# Shaping a minibinder against an anti-anti-sigma factor

The target is an anti-anti-sigma factor from Nonomuraea, or possibly one domain of it. The starting binder is a helical protein of 67 residues. Every structure and binding outcome here is computed rather than measured.

Target sequence: MNTTPAPAPVIAAAVEPPEIAPSPITAADRLLRITPLADRAGLRIEGELDCSTLPTLRRALASMTGGAAAGRYCVDLSGLAFIDTGCLRVLVSAAAAVHEGGGDQVLTLRSAIPQVRRLLELTGWHRTPGLHLQASARPG

Starting binder: MSEEDRKIILEIIKRALKYRISPEDVEEAVKKMNDKEVIDYLMLSSEYIESAEDYRAAKKLIKKYVN

A model of the two together, with the target as the first chain:
């Protein structure tokens, strides 16, 4: 039997998310806000990304990338309070999809909280082509 | 990390990974882990959690110890 911890499943990115038994609690699921950035192609994400909010994340990413190809997208995570590995996989997959459109096309995660950076390291996903990490916008 | 939380995390991981790693191997691995590593293991295991109850507990614990 393997004594190695289960490796992060970097492969199998095409797997559809499993249907989760629905929770009757929907009010807590409204802690997520995703809005377009004002100054560039991209999204600001505030609140929590989990299995109950994953469909909202998928729709926002599809809308962001489904129009005219901007080539450079930004996802501002400064308001993110929680993310699970499944939602992070969806973000990483969006970056990979953007990269398939051209050599300098990227999706930048801005203000990645420590949980996001740690998960990317644990999974190896920080090496995904098309994914770029930026600490924060520093206006001051 | 409290001993109670560590035990709860261990049981969630054992159930989440039951088709991948024997419960005994999970226990042995966790015994060697510091608190940060235990939380990392829980985060990596979270996509295999099959129970809504376990998922809610895992999320609460991750929020408590990561942020």
């Amino acid at each position: 039997m393997n004594t190695t911890p289960a490796p992060a499943p970097v492969i199998a990115a095409a797997v559809e998310p499993p249907e989760i038994a629905p929770s009757p609690i929907t009010a807590a699921d409204r802690l997520l806000r995703i809005t377009p950035l004002a100054d560039r192609a991209g999204l600001r994400i505030e609140g929590e990304l989990d299995c109950s909010t994953l469909p909202t994340l998928r729709r926002a990413l599809a809308s962001m990338t489904g129009g005219a190809a901007a080539g450079r997208y930004c996802v501002d995570l400064s308001g993110l309070a929680f993310i699970d590995t499944g939602c992070l996989r969806v973000l990483v997959s969006a970056a990979a999809a953007v990269h398939e459109g051209g050599g300098d096309q990227v999706l930048t995660l801005r203000s990645a909280i420590p949980q996001v950076r740690r998960l990317l390291e644990l999974t190896g996903w920080h090496r995904t082509p098309g994914l770029h990490l930026q600490a924060s916008a520093r206006p001051g | 990390m409290s001993e109670e939380d560590r035990k709860i995390i261990l049981e969630i991981i054992k159930r989440a990974l039951k088709y991948r790693i024997s419960p005994e191997d999970v226990e042995e691995a966790v015994k060697k882990m510091n608190d940060k590593e235990v939380i990392d293991y829980l985060m990596l295991s979270s996509e295999y959690i099959e129970s809504a109850e376990d998922y809610r507990a895992a999320k609460k614990l991750i929020k408590k110890y990561v942020n």

The target's site combines acidic loop residues (Glu48, Asp50, Asp84), the ring of Phe82, and helices carrying Thr85, Arg89, Gln115, Arg118, Leu119 and Leu122. The binder faces it with helices 3 and 4. Substitutions are always in the binder, and each candidate is compared with the parent sequence, the best design so far.

## 1. Tyr55Ile and Lys59Tyr

On helix 4, Tyr55 packs against target Asp50 and Cys51 and hydrogen-bonds to Asp84 and the Cys51 backbone. Lys59 forms salt bridges with target Glu48 and Asp50 and rests on Phe82. Is predicted binding tighter or looser after Tyr55Ile and Lys59Tyr?

Result: Much looser, by prediction. No reliable pose emerges. Losing both a hydroxyl and a positive charge probably leaves the acidic patch without partners.

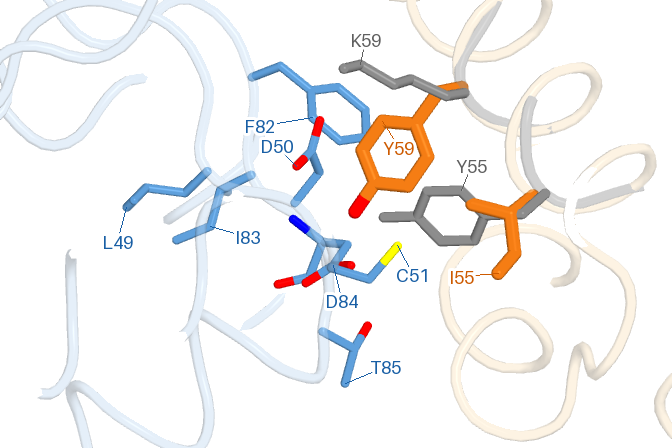
Tyr55Ile and Lys59Tyr near target Asp50, Cys51, Phe82 and Asp84, with old side chains gray, new ones orange and target residues blue. Dashes in these pictures mark polar contacts in a single prediction; only those that persist from model to model count as bonds in the text.

## 2. Tyr55Lys and Lys59Asn

The same two residues facing the acidic patch now receive polar replacements. True or false: Tyr55Lys with Lys59Asn would boost predicted affinity.

Result: False; predicted affinity stays about level, and the parent stands. Lys55 only grazes target Asp50, while Asn59 rests on Phe82. The binder shifts, losing contacts at Ile62 and Val66, but its Ser46 gains target Asp84 and Thr85, which may compensate.

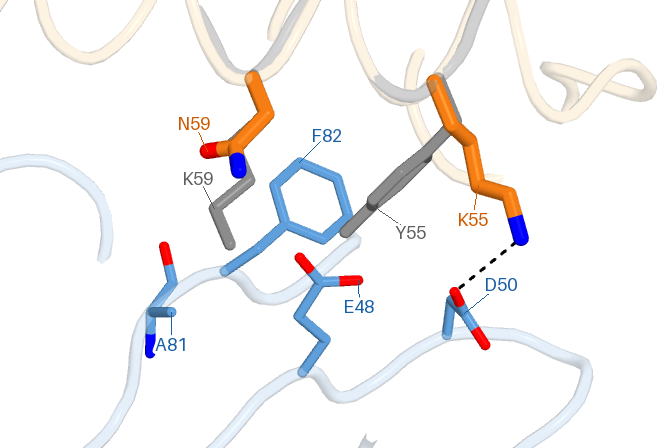
Tyr55Lys and Lys59Asn near target Glu48, Asp50 and Phe82.

## 3. Leu44Tyr, Glu47Lys, Lys59Tyr and Asn67Asp

On helix 3, Leu44 packs against target Leu122, and Glu47 touches Thr85 and pairs with Arg89. Lys59 holds the acidic patch, and terminal Asn67 brushes target Ala81. If you tried these four substitutions, what would you expect for binding?

Result: A steep predicted decline, with no credible pose. Removing salt bridges on both helices is a plausible cause, though no single substitution can be blamed.

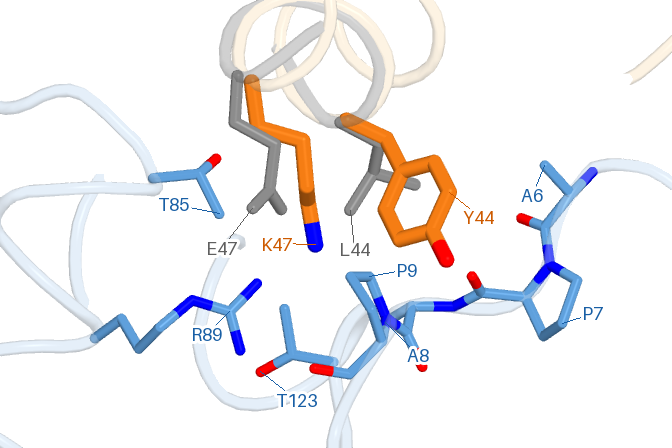
Leu44Tyr and Glu47Lys near target Pro9, Thr85 and Arg89.

## 4. Asp40Trp, Glu47Met, Tyr55Lys and Lys59Val

Asp40, on helix 3, pairs with target Arg118 and touches Leu122. Glu47 pairs with target Arg89, while Tyr55 and Lys59 engage the acidic patch. How would you characterise the predicted outcome of replacing all four?

Result: Severely impaired binding is predicted, and the model finds no dependable placement. Three salt-bridging residues become nonpolar, which likely strips away too much charge complementarity.

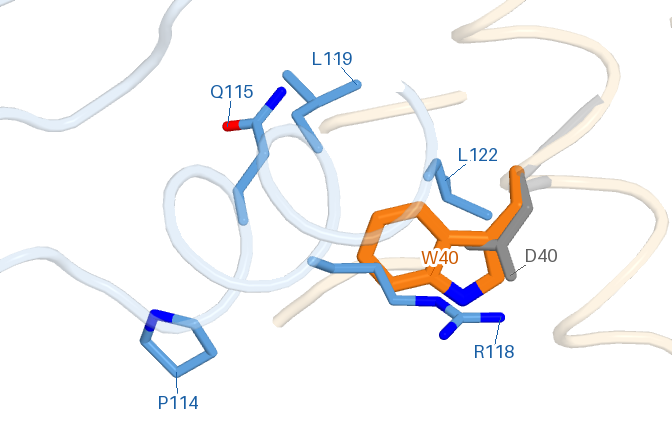
Asp40Trp near target Gln115, Arg118 and Leu122.

## 5. Lys36Glu, Asp40Arg, Glu47Tyr and Tyr48Trp

All four lie on helix 3. Lys36 skims target Arg118, Asp40 and Glu47 pair with target Arg118 and Arg89 respectively, and binder Tyr48 has no steady partner. Do these substitutions undermine what the parent sequence does well?

Result: Yes, predicted binding weakens. The binder adopts a different pose, and of the new residues only Tyr47 holds a contact, against target Arg89. Repulsion between Arg40 and target Arg118 may contribute.

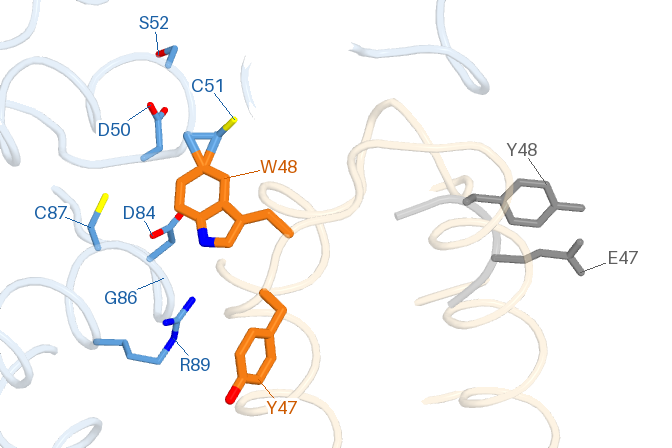
Tyr48Trp and Glu47Tyr near target Cys51, Asp84 and Arg89.

## 6. Glu47Lys and Arg56Lys

Glu47 sits against target Thr85 and Arg89, while Arg56, on helix 4, makes no lasting contact. True or false: relative to the parent sequence, this pair would favor predicted binding.

Result: False; it is predicted to disfavor binding. The pose shifts, Lys47 packs against target Thr85 and Gly86, and Lys56 stays unengaged. A long, positive side chain near target Arg89 is the likelier culprit.

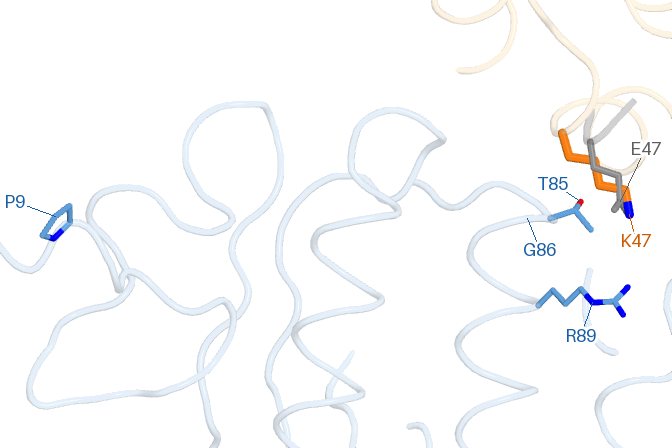
Glu47Lys near target Thr85, Gly86 and Arg89.

## 7. Lys36Thr and Met43Ser

Lys36 hardly reaches target Arg118. Met43, in the middle of helix 3, lies against target Gln115 and Leu119, and its backbone hydrogen-bonds to Thr85. Tighter or looser predicted binding after these substitutions?

Result: Tighter, by prediction, and this becomes the parent sequence. Thr36 packs against target Arg118, and Ser43 adds a hydrogen bond to Gln115 while keeping Thr85 and Leu119. The pose shifts, bringing binder Leu44 onto target Leu119. Shorter side chains may let the helix settle closer, but the credit cannot be divided.

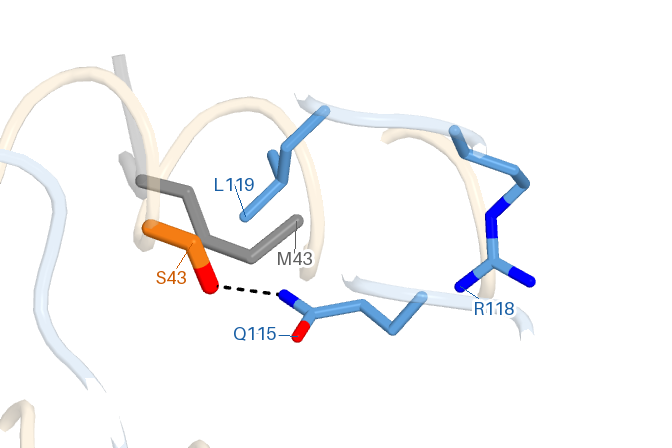
Met43Ser near target Gln115, Arg118 and Leu119.

## 8. Thr36Glu

Thr36 now rests against the positively charged target Arg118. True or false: Thr36Glu would raise predicted affinity.

Result: False; predicted affinity goes down. Glu36 does form a salt bridge with target Arg118, but binder Tyr55 loses its hydrogen bond to the target Cys51 backbone. Since binder Asp40 already pairs with that arginine, a second acid may add little.

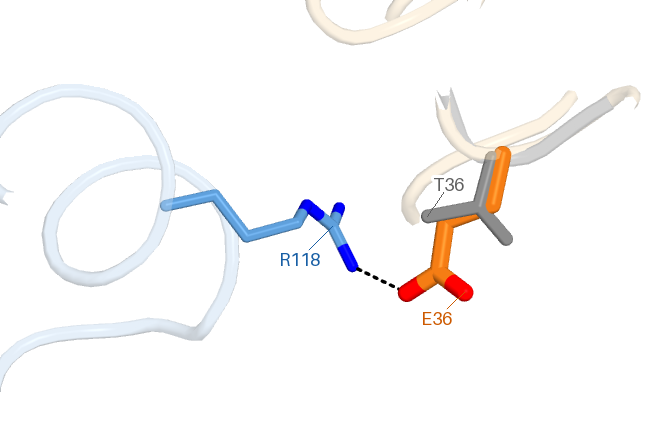
Thr36Glu beside target Arg118.

## 9. Asp40Glu, Leu44Trp, Val66Ile and Asn67His

Asp40 engages target Arg118 and Leu122, and Leu44 covers Leu119 and Leu122. In the binder's tail, Val66 touches target Gln115 and Asn67 is free. What outcome would you anticipate from enlarging all four?

Result: A predicted decline. The pose shifts, and Trp44 leaves the target's leucines for Pro5, with a backbone hydrogen bond to Thr85. Glu40 keeps its salt bridge, Ile66 keeps target Gln115, and His67 grazes it. Tryptophan may be too bulky for the leucine patch.

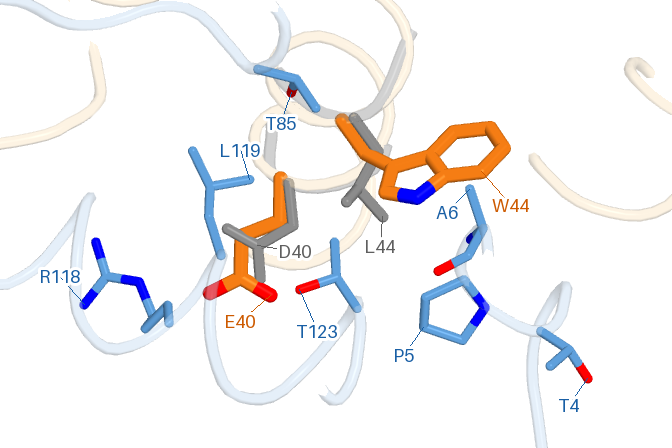
Leu44Trp and Asp40Glu near target Pro5, Thr85, Arg118 and Leu119.

## 10. Lys59Ile

In this parent, Lys59 forms salt bridges with target Asp29, Glu48 and Asp50 and lies on Phe82. Characterise the expected binding outcome of Lys59Ile.

Result: Impaired binding is predicted. Ile59 keeps only target Phe82. Binder Tyr55 loses its packing on target Asp50, although Asp40 gains Leu119. A nonpolar side chain apparently suits the ring but offers the surrounding acids nothing.

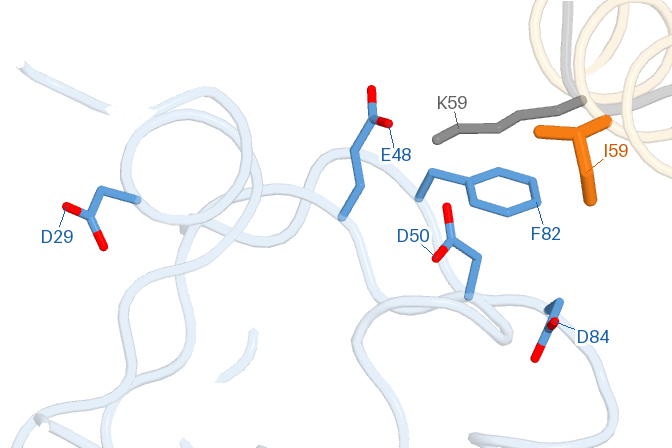
Lys59Ile among target Asp29, Glu48, Asp50 and Phe82.

## 11. Glu47Ser

Glu47 packs against target Thr85 and Gly86 and forms a salt bridge with Arg89. Does Glu47Ser undermine the parent's predicted hold on the target?

Result: No, it is predicted to build on it, and this is the new parent sequence. Ser47 only brushes those residues and target Pro22. The pose shifts, and binder Leu17, Arg20 and Ile21 gain target Ala14, Glu16 and Val10, respectively. A small side chain may make room for the target's N-terminal segment, outweighing the lost salt bridge.

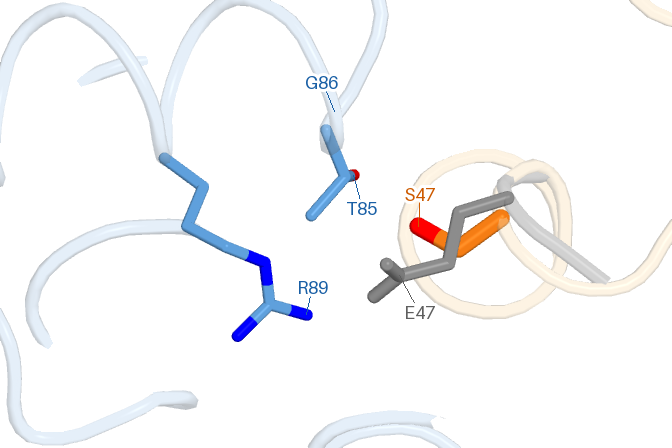
Glu47Ser near target Thr85, Gly86 and Arg89.

## 12. Arg20Gln, Leu44Met, Ser45Gly and Asn67Gln

Loop residue Arg20 pairs with target Glu16 and hydrogen-bonds to the Ala13 backbone. Leu44 packs among target Ile11, Val15, Leu119 and Leu122, Ser45 skims Ala14, and Asn67 is free. True or false: these substitutions would favor predicted binding.

Result: False; they strongly disfavor it in the prediction. Gln20 merely grazes target Ile11, Met44 packs only on Leu122 with a backbone bond to Thr85, and Gly45 and Gln67 are unengaged. In the shifted pose, binder Leu17, Ile21 and Ala29 also let go, suggesting that the hold on the N-terminal segment unravels.

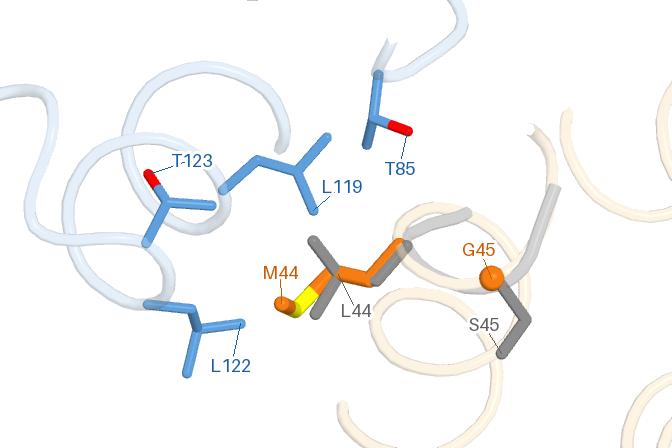
Leu44Met and Ser45Gly near target Thr85, Leu119 and Leu122.

## 13. Arg20Tyr, Ala29Val, Ser46Lys and Ser47Tyr

Arg20 holds target Ala13 and Glu16, and Ala29, on helix 2, touches Val10. Ser46 and Ser47 lie lightly against the target around Thr85. Is predicted binding tighter or looser with these replacements?

Result: Far looser, by prediction, with no trustworthy pose. Large side chains in place of the serines may crowd the surface, and the Arg20 salt bridge is removed too.

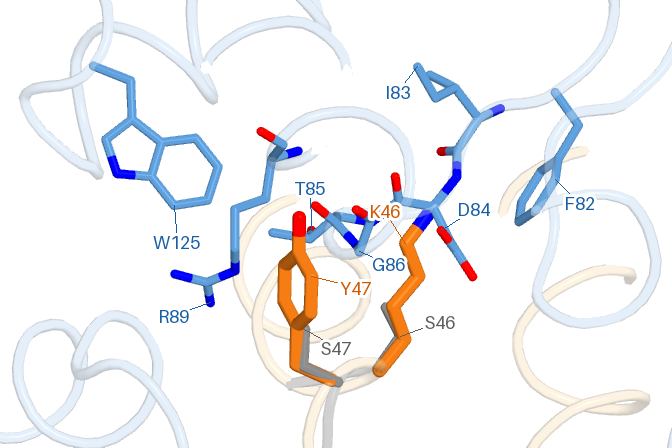
Ser47Tyr and Ser46Lys near target Asp84, Thr85 and Arg89.

## 14. Ser43Asn

Ser43 hydrogen-bonds to target Gln115 and, through its backbone, to Thr85, while touching Leu119. True or false: Ser43Asn would boost computed affinity.

Result: False; computed affinity falls. Asn43 keeps the same partners. Binder Ser46, Tyr55 and Ile62 gain contacts, but Thr36 loses target Arg118, and Asp40 loses Gln115 and Leu119. That trade may be unfavorable, though the contacts do not settle it.

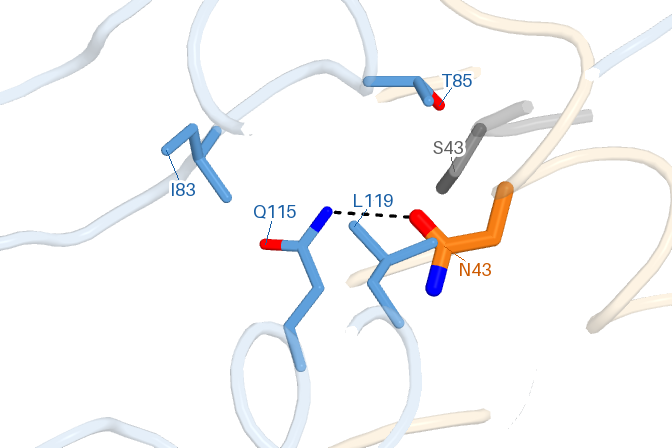
Ser43Asn near target Ile83, Thr85, Gln115 and Leu119.

## 15. Arg20Asn, Leu44Thr, Glu50Met and Lys63Arg

Arg20 pairs with target Glu16, Leu44 fills the nonpolar patch, and binder Glu50, in a loop, has no steady partner. Lys63, on helix 4, pairs with target Glu48 and touches Phe82. What would you expect from these four substitutions?

Result: A large predicted decline, and no convincing pose. As in candidate 12, Arg20 and Leu44 disappear together, which suggests that at least one matters greatly.

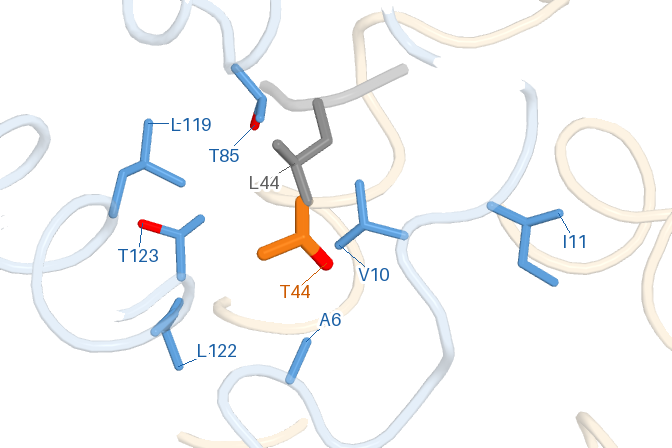
Leu44Thr near target Ile11, Leu119 and Leu122.

## 16. Thr36Glu and Val66Met

Thr36 packs against target Arg118, and Val66 against target Gln115. How would you describe predicted binding after this pair?

Result: Heavily impaired, by prediction. Glu36 finds no steady partner, while Met66 touches target Gln115 and Arg118. Binder Asp40 loses target Gln115 and Leu119, and Tyr41 loses its hydrogen bond to the Val10 backbone. Either substitution could be unseating helix 3.

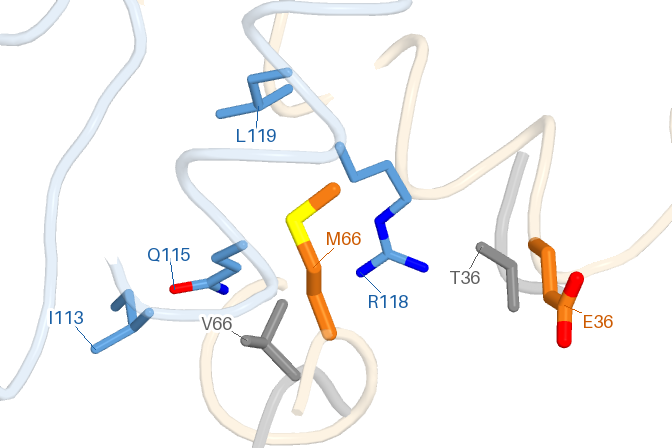
Val66Met and Thr36Glu near target Gln115 and Arg118.

## 17. Ser43Asn and Val66Met

Ser43 and Val66 both contact target Gln115, and Ser43 also meets Thr85 and Leu119. Does replacing them together undermine the parent's predicted binding?

Result: Yes, the predicted loss is large. Asn43 bonds to the backbone of target Ile83 and Thr85 but releases Gln115, and Met66 adds Phe82. Binder Lys63 ends up near the like-charged target Arg30, and Asp40 and Tyr41 lose contacts. Ser43Asn alone costs less, so Met66 probably adds to the harm.

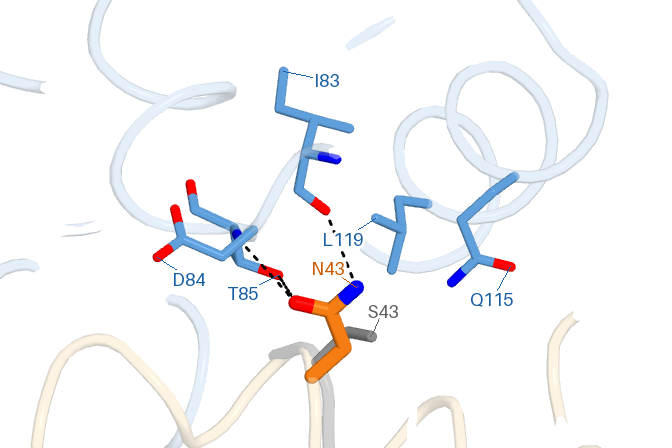
Ser43Asn near target Ile83, Thr85 and Gln115.

## 18. Ser43Asn, Glu50Gly, Ile62Met and Lys63Arg

Ser43 meets target Thr85, Gln115 and Leu119, while binder Glu50 is free. Ile62 and Lys63 lie on target Phe82, with Lys63 also pairing with Glu48. True or false: this combination would favor predicted binding.

Result: True; predicted binding improves, and all four are kept. Asn43 hydrogen-bonds to target Ile83, Thr85 and Gln115 and packs against Asp84 and Leu119. Gly50 brushes target Pro22 and Pro24, while Met62 and Arg63 keep their predecessors' partners. Binder Asn67 gains hydrogen bonds to target Gln115 and Arg118, although Asp40 loses Leu119 and Lys59 nears the positive Arg30. Since Asn43 alone is unfavorable, any benefit from it seems to depend on its companions.

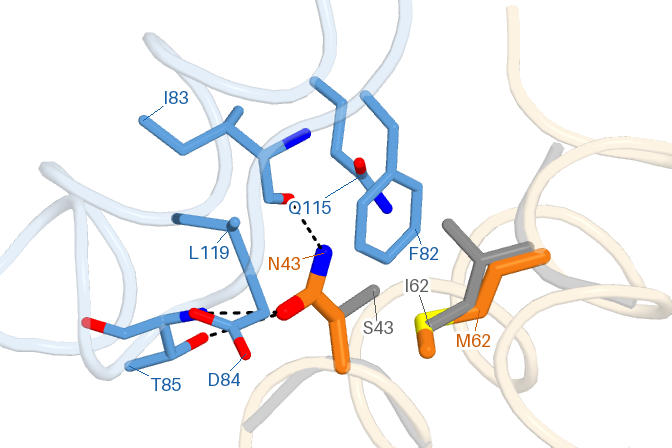
Ser43Asn and Ile62Met near target Phe82, Ile83, Thr85 and Gln115.

## What the target asks of a binder

Candidate 18 is the best overall, with a confidently modelled interface and far better predicted binding than the start. It carries Lys36Thr, Met43Asn, Glu47Ser, Glu50Gly, Ile62Met and Lys63Arg.

Final binder: MSEEDRKIILEIIKRALKYRISPEDVEEAVKKMNDTEVIDYLNLSSSYIGSAEDYRAAKKLMRKYVN

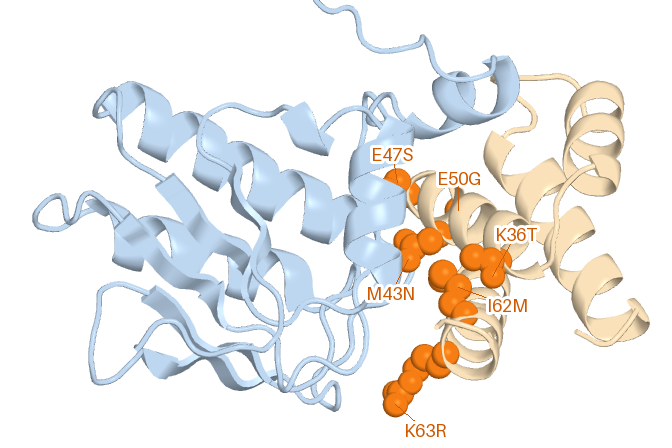
The final complex, with the target pale blue, the binder pale orange and side chains that differ from the start as orange spheres.

On helix 3, the predictions favor neutral Thr36 and acidic Asp40 against target Arg118, and leucine at 44 against target Ile11, Leu119 and Leu122. Position 43 suits a compact hydrogen-bonding residue: serine, or asparagine alongside the changes at 50, 62 and 63. Small Ser47 accompanies a wider interface, in which binder Leu17, Arg20, Ile21, Ala29, Tyr41 and Tyr48 hold the target's N-terminal segment.

On helix 4, the favored design offers Tyr55 and positive side chains at 59 and 63 to the target's acidic patch, with nonpolar Met62 on target Phe82. A different polar pair at 55 and 59 is tolerated in the starting design.

The predictions disfavor glutamate at 36 and isoleucine at 59. From combined substitutions, they also caution against bulk at 44, 46 and 47, methionine at 66, and losing Arg20 and Leu44 together. Above all, they favor the fit of the whole interface over any one salt bridge.